Nanobody design against a PRC-barrel domain-containing protein from Methanobacteriales

Target sequence: MRIVEEMVGKEVLDSSAKVIGKVKDVEVDIESQAIESLVLGKGGISEGLGLSKGETIVPYEMVKKIGDKILLKGPEE

Starting nanobody (VHH) sequence: QVQLQESGGGLVQAGGSLRLSCAASGRTDILNTMGWFRQAPGKEREFVAAVYLPRGSTYYADSVKGRFTISRDNAKNTVFLQMNSLKPEDTAVYYCAGVENPIFTPYEDSVDYWGKGTQVTVSS

Folding the sequences together gives this model.
């Protein structure tokens, strides 16, 4: 998997199909060689919520599916 | 349903070190992230550091990277902030923060629970 091709720039949706943001970066733990989290920048409808820059941190275990968009797990998953 | 209690603040000379603790009590099982914000006089409360409790992933503001280390205890209800190489600009009230949502933003409006704060004063 190539992270830039498969993740960076994709919109991230919660389980209600609400856009949380776009993947700006991916945080990796080098020792475990595992993806720790997605770092999201402003995107979708979140402009009205944030007055400034601000990043959103999504733990990678919250990811349910990666396609044209990234879908997150619901509260019970 | 969650109470946060900070300790460890005080007066320290520039270049010194200080360790803050924050104990969570009550319904601590609903917390996914614990961390620290700080507020200097005349400034807005700003993000300092956070730890994602289930996996231990850590996040830092650029201004403290390399100097501060956040950690959690084995029970995941106490977090610590080790502050090294302190500067006068680190002088602030430090607030413990608790967040229920596993998705976290470094804004004060994403925080569900606040401690009362502990003063850190770094003399030059």
């Amino acid at each position: 998997m190539r992270i830039v091709e498969e993740m960076v720039g994709k919109e991230v949706l919660d389980s209600s199909a609400k856009v949380i943001g776009k993947v700006k970066d991916v945080e990796v733990d080098i020792e475990s060689q595992a993806i720790e989290s997605l770092v999201l920048g402003k995107g979708g409808i979140s402009e009205g919520l944030g007055l400034s820059k601000g990043e959103t941190i999504v733990p990678y275990e919250m990811v349910k599916k990666i396609g044209d968009k990234i879908l997150l797990k619901g509260p019970e998953e | 349903q969650v109470q946060l209690q900070e300790s460890g603040g005080g007066l320290v000379q520039a270049g010194g070190s200080l360790r803050l603790s924050c104990a969570a009590s009550g319904r601590t099982d609903i917390l996914n992230t614990m961390g620290w914000f700080r507020q200097a006089p005349g400034k807005e409360r700003e993000f300092v550091a956070a730890v994602y409790l289930p996996r231990g992933s850590t996040y830092y503001a650029d201004s403290v990277k390399g100097r501060f280390t956040i950690s959690r205890d084995n029970a995941k209800n106490t977090v610590f902030l080790q502050m090294n190489s302190l500067k006068p600009e680190d002088t602030a009230v430090y607030y413990c923060a608790g967040v229920e949502n596993p998705i976290f933003t470094p804004y004060e409006d994403s925080v569900d629970y606040w401690g009362k704060g502990t003063q850190v004063t770094v003399s030059s």

The site centred on the target's Thr56–Pro59 strand, flanked by a loop around Gly54 and a helix carrying Glu61 and Met62. The nanobody's CDR3 lay along this strand, while CDR2 reached the target's Glu27, Glu36, Ser37 and Glu61. All structures and binding effects here were predicted by computation, and none was measured.

Residues are numbered sequentially along each chain, without an antibody numbering scheme. Each trial mutated the best nanobody so far, the incumbent, and was compared with it.

Trial 1. Asparagine in place of Arg55 and lysine in place of Pro106 were predicted to leave binding about unchanged. Arg55's salt bridge to the target's Glu61 was lost, while Lys106 formed one with the target's Glu27 and rested against its Ile57. One charge pair may have offset the other. The starting design remained the incumbent.

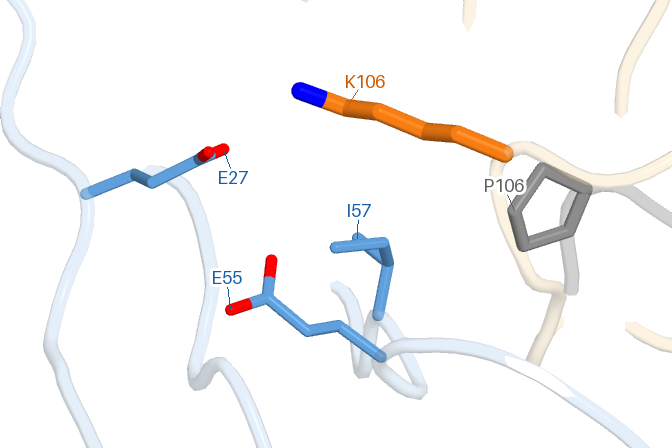
Lysine in place of Pro106 (old side chain gray, new orange), with the target's Glu27, Glu55 and Ile57 in blue. Here and below, any dashes link polar atoms that lie close in one sampled model; the discussion ignores those that don't recur across predictions.

Trial 2. Threonine in place of Pro102, with proline in place of Tyr107, was predicted to diminish binding, and both were dropped. Pro102 had lain against the target's Met62, and Tyr107 had hydrogen-bonded to the target backbone at Lys53 and Gly54. The variant could not be placed reliably, but moving a rigid proline may have reshaped CDR3.

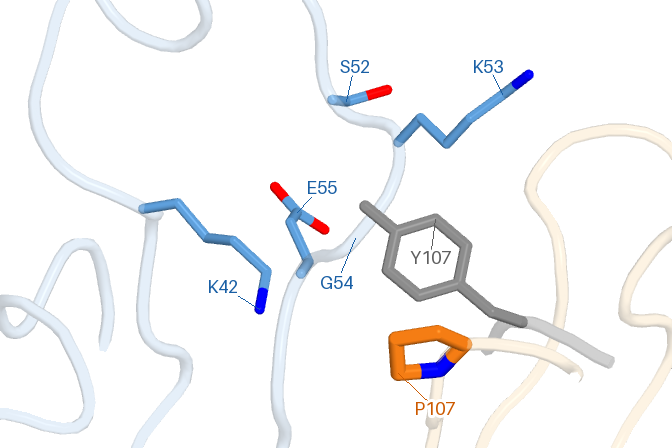
Proline in place of Tyr107, near the target's Lys53 and Gly54.

Trial 3. Tyrosine in place of Thr58 and leucine in place of Ile103 diminished predicted binding. Thr58 had only grazed the target's Glu27, whereas Ile103 had sat against its hydrophobic Val58 and Leu72. With no dependable model of the complex, the cause stayed open. Neither mutation was kept.

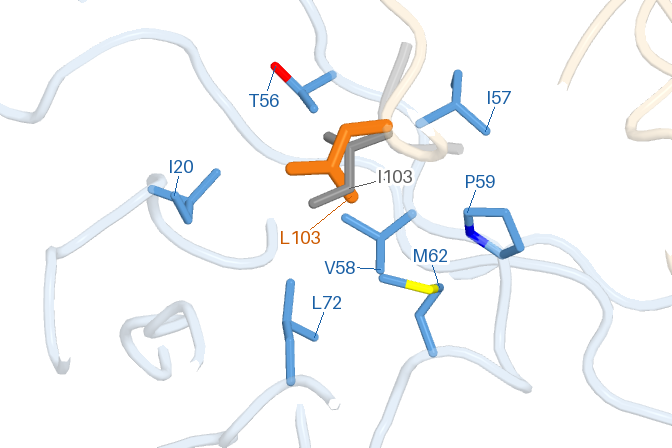
Leucine in place of Ile103, near the target's Val58 and Leu72.

Trial 4. Tyrosine in place of Thr33 and lysine in place of Glu100 were predicted to boost binding, and both entered the incumbent. Neither old residue had held a steady contact, nor did Lys100, and Tyr33 merely brushed the target's Ile57 and Pro59. The nanobody's Pro102 now also met that proline. The gain may have been indirect, through support for CDR3 or a charge better suited to an acidic target.

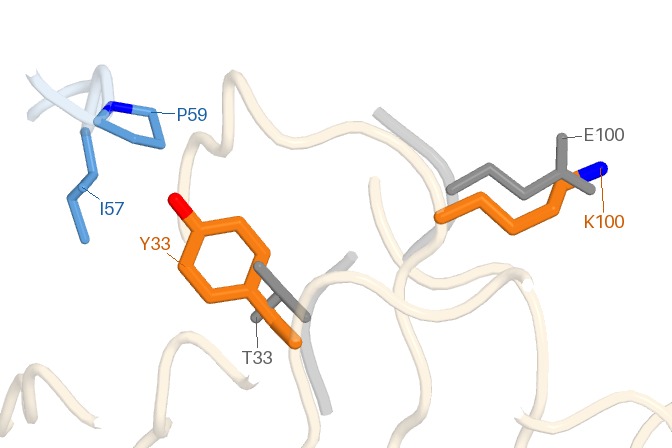
Tyrosine in place of Thr33 and lysine in place of Glu100, with the target's Ile57 and Pro59.

Trial 5. With isoleucine in place of Tyr33 and leucine in place of Ile103, predicted binding diminished sharply, and the incumbent stood. The pair removed the ring beside the target's Pro59 and reshaped the side chain that had met its Val58 and Met62. The resulting complex was too uncertain to interpret.

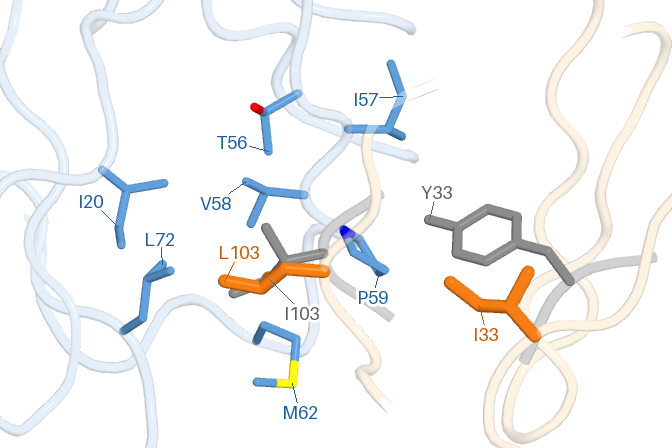
Isoleucine in place of Tyr33 and leucine in place of Ile103, with the target's Val58, Pro59 and Met62.

Trial 6. Leucine in place of Pro106 and arginine in place of Tyr107 boosted predicted binding, giving a new incumbent. Proline had hardly reached the target's Glu55, but leucine leaned on both that residue and Ile57. Arg107 exchanged tyrosine's contacts with the target's Lys53 and Gly54 for a hydrogen bond to its Ser52. Better nonpolar cover of the strand plausibly helped, though neither mutation was tested alone.

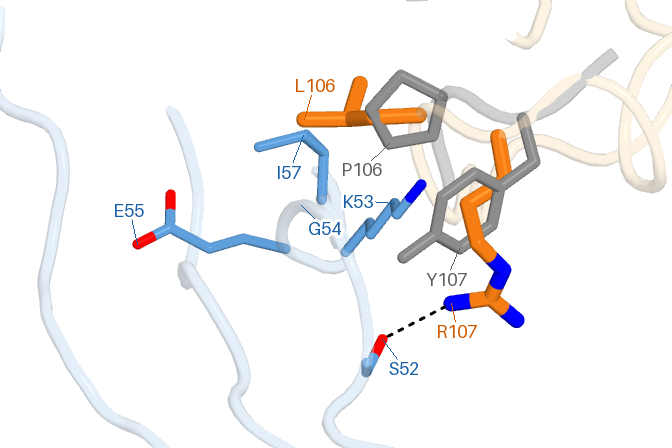
Leucine in place of Pro106 and arginine in place of Tyr107, with the target's Ser52, Glu55 and Ile57.

Trial 7. Phenylalanine in place of Ile103, with tyrosine in place of Phe104, was predicted to diminish binding greatly and was set aside. Ile103 had nestled among the target's Val58, Met62 and Leu72, and Phe104 had made a backbone hydrogen bond with its Ile57. Added bulk may have disturbed this pairing, but no reliable placement emerged to show it.

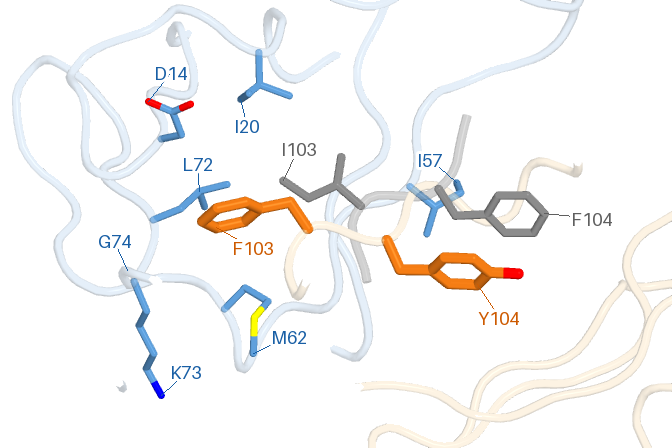
Phenylalanine in place of Ile103 and tyrosine in place of Phe104, near the target's Ile57, Met62 and Leu72.

Trial 8. Predicted binding diminished with arginine in place of Tyr52 and alanine in place of Leu106, so neither stayed. Tyr52 had lain across the target's Pro59 and Glu61, hydrogen-bonding to the latter. Arginine kept the proline contact and formed a salt bridge with Glu61. Ala106 gained a backbone hydrogen bond to the target's Glu55 but no longer covered its Ile57. The new polar contacts apparently did not repay the lost packing.

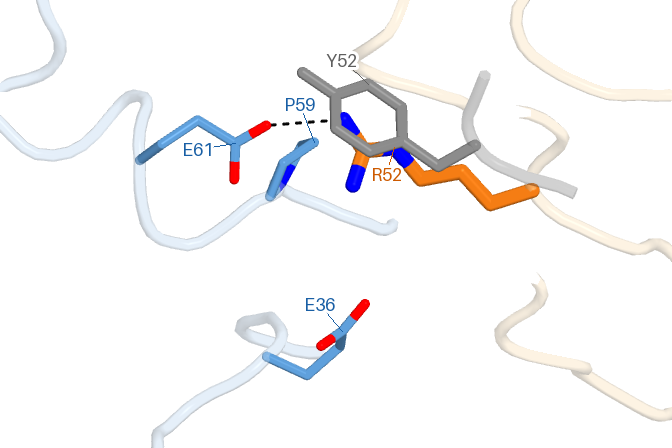
Arginine in place of Tyr52, with the target's Glu36, Pro59 and Glu61.

Trial 9. Proline in place of Ile103 and glutamine in place of Arg107 were predicted to diminish binding and were discarded. Pro103 still met the target's Val58 and Met62 but not Leu72, and Gln107 lost the hydrogen bond to the target's Ser52. Weaker contact with that loop, or proline's constraint on the backbone, could have been responsible.

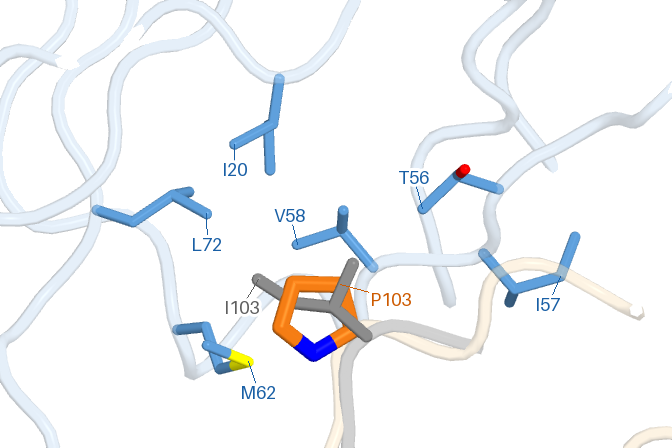
Proline in place of Ile103, with the target's Val58, Met62 and Leu72.

Trial 10. Isoleucine in place of Phe104, together with tryptophan in place of Leu106, diminished predicted binding. Residue 104 kept its backbone bond to the target's Ile57. Trp106 touched that isoleucine too, but lost leucine's contact with the target's Glu55, perhaps because a broad ring fitted less well. The incumbent was retained.

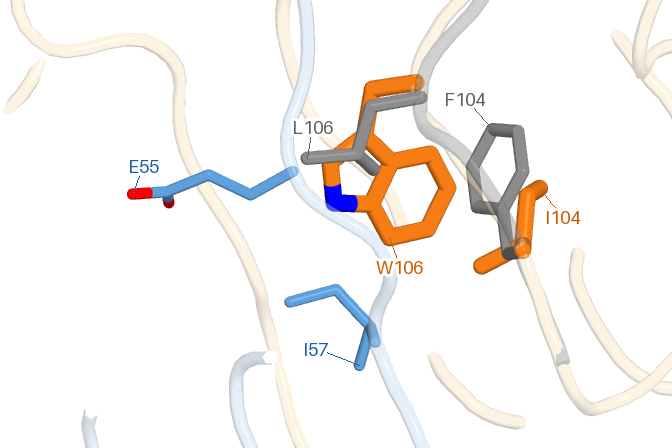
Isoleucine in place of Phe104 and tryptophan in place of Leu106, with the target's Glu55 and Ile57.

Trial 11. Arginine in place of Tyr59 and leucine in place of Ile103 were predicted to diminish binding, and neither was adopted. Arg59 preserved tyrosine's hydrogen bond to the target's Ser37 and added a salt bridge to its Glu27. Leu103 extended the existing hydrophobic contacts to the target's Ile20. These gains did not explain the result, though the nanobody's Leu106 did slip off the target's Glu55.

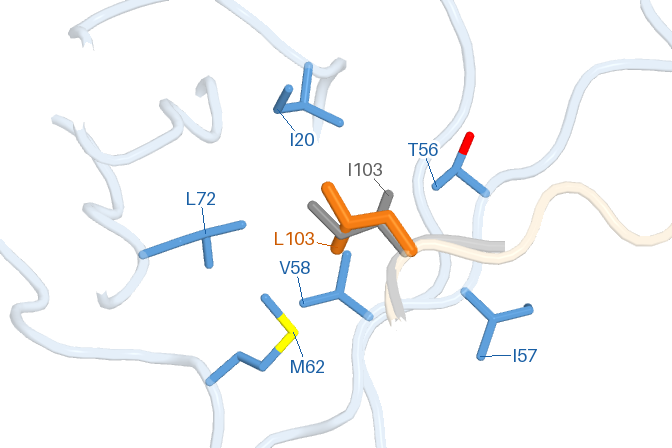
Leucine in place of Ile103, with the target's Ile20, Val58, Met62 and Leu72.

Trial 12. A steep drop in binding was predicted for methionine in place of Tyr33 and histidine in place of Tyr52, and both were rejected. Met33 made no lasting contact. His52 only skimmed the target's Pro59 and Glu61, without tyrosine's hydrogen bond, and the nanobody's Pro102 also left Pro59. Losing both tyrosines probably left that proline poorly covered.

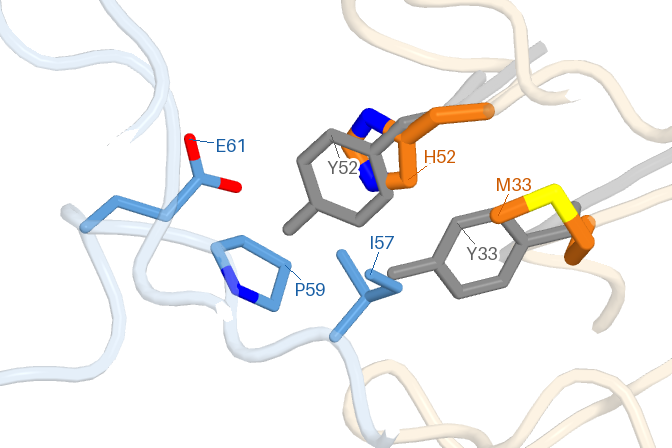
Methionine in place of Tyr33 and histidine in place of Tyr52, with the target's Ile57, Pro59 and Glu61.

Trial 13. Asparagine in place of Tyr52 and threonine in place of Ile103 strongly diminished predicted binding, leaving the incumbent as it was. Asn52 lost the target's Glu61 and scarcely met its Pro59, while Thr103 held the target's Val58 and Met62 but not Leu72. As with histidine, the residue at 52 seemed too short to do tyrosine's job.

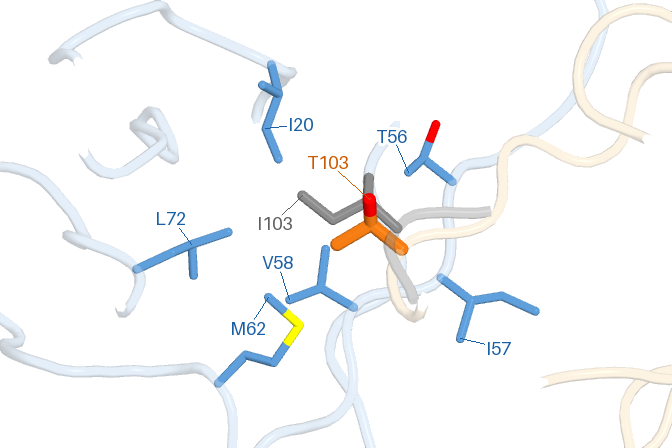
Threonine in place of Ile103, with the target's Val58, Met62 and Leu72.

Trial 14. Tyrosine in place of Phe104 and phenylalanine in place of Leu106 were predicted to diminish binding severely and went no further. The backbone bond from 104 to the target's Ile57 survived, while Phe106, like tryptophan, met Ile57 but lost the target's Glu55. So small a change in contacts hardly explained the drop, although Tyr104 had also featured in the large loss of trial 7.

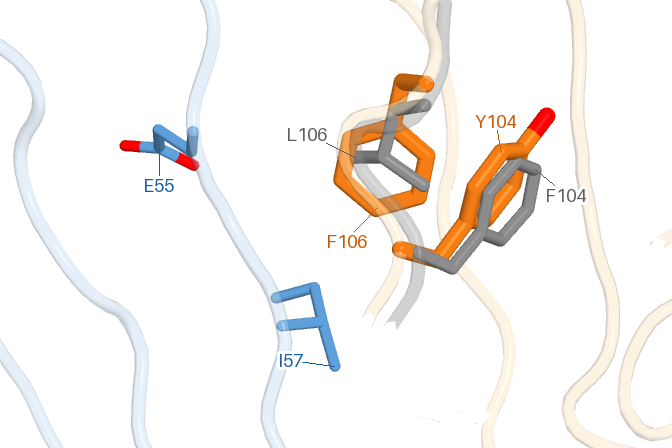
Tyrosine in place of Phe104 and phenylalanine in place of Leu106, with the target's Glu55 and Ile57.

Trial 15. Leucine in place of Phe104 and leucine in place of Arg107 made little difference to predicted binding, and the incumbent stayed. Leu104 maintained the backbone bond to the target's Ile57. Leu107 traded the hydrogen bond to the target's Ser52 for packing against its Lys53 and Gly54. New contacts from the nanobody's Tyr60 and Asp62 may have balanced those shed by its Pro102 and Ile103.

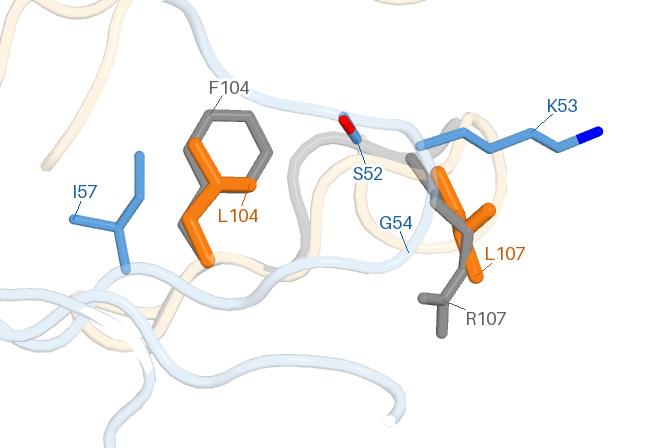
Leucine in place of both Phe104 and Arg107, with the target's Ser52, Lys53, Gly54 and Ile57.

Trial 16. Asparagine in place of Ile103 and histidine in place of Arg107 were predicted to boost binding, and both were kept. Of isoleucine's partners on the target, Asn103 retained only Val58, and His107 left the target's Ser52 to lie against its Lys53. Meanwhile the nanobody's Thr105 gained contact with the target's Gly54 and a hydrogen bond to its Thr56. CDR3 may have settled more favorably, but those Thr105 contacts also appeared in trial 10, so the gain was not clearly explained.

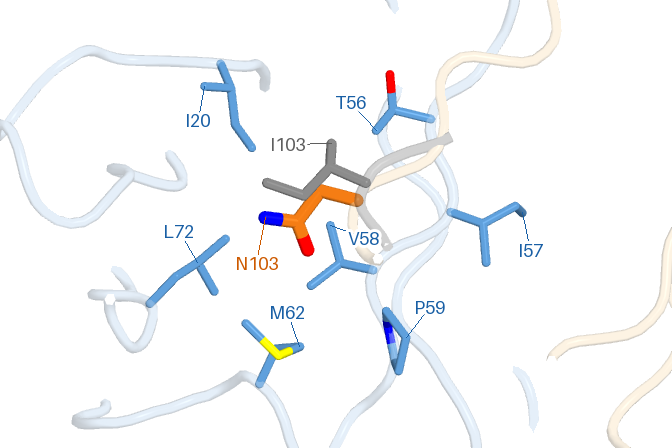
Asparagine in place of Ile103, with the target's Val58, Met62 and Leu72.

This last incumbent was the best overall, carrying Tyr33, Lys100, Asn103, Leu106 and His107. It was predicted to bind far better than the starting design, with moderate confidence in the modelled interface.

Final nanobody sequence: QVQLQESGGGLVQAGGSLRLSCAASGRTDILNYMGWFRQAPGKEREFVAAVYLPRGSTYYADSVKGRFTISRDNAKNTVFLQMNSLKPEDTAVYYCAGVKNPNFTLHEDSVDYWGKGTQVTVSS

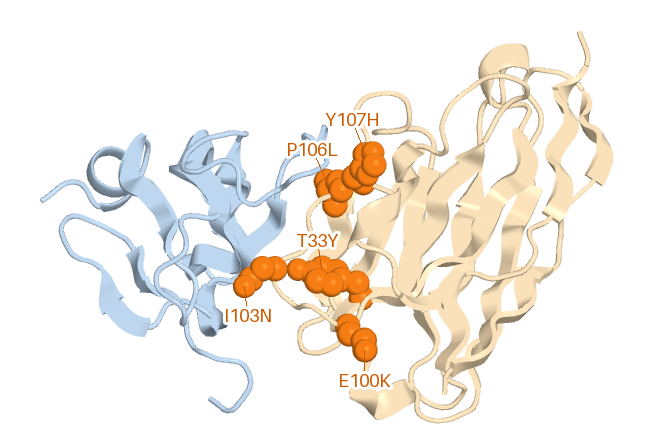
The whole final complex, with the target pale blue, the nanobody pale orange and side chains that differ from the start as orange spheres.

For this target, the predictions favored a CDR3 paired with the exposed strand: backbone hydrogen bonds from Phe104 and Leu106 to the target's Ile57 and Glu55, and a hydrogen bond from Thr105 to its Thr56. Leucine suited 106, and Pro102 covered the target's Met62. Position 103 did not require a large hydrophobic side chain, since asparagine served alongside His107. Histidine and arginine at 107 each featured in a gain, facing the target's Ser52–Gly54 loop.

Outside that stretch, the favored nanobody had Tyr52 across the target's Pro59 and Glu61, Arg55 paired with the same glutamate, Tyr59 bonded to the target's Ser37, and framework Glu44 paired with the target's Lys53. Tyr33 and Lys100 helped as a pair despite little direct contact.

Because mutations always came in pairs, the cautions are inferences. The predictions argued against replacing Tyr33 or Tyr52, and against leucine at 103, tyrosine at 104 or an aromatic ring at 106. Trading an interface tyrosine for an arginine salt bridge brought no predicted gain in either trial, even on this acidic surface.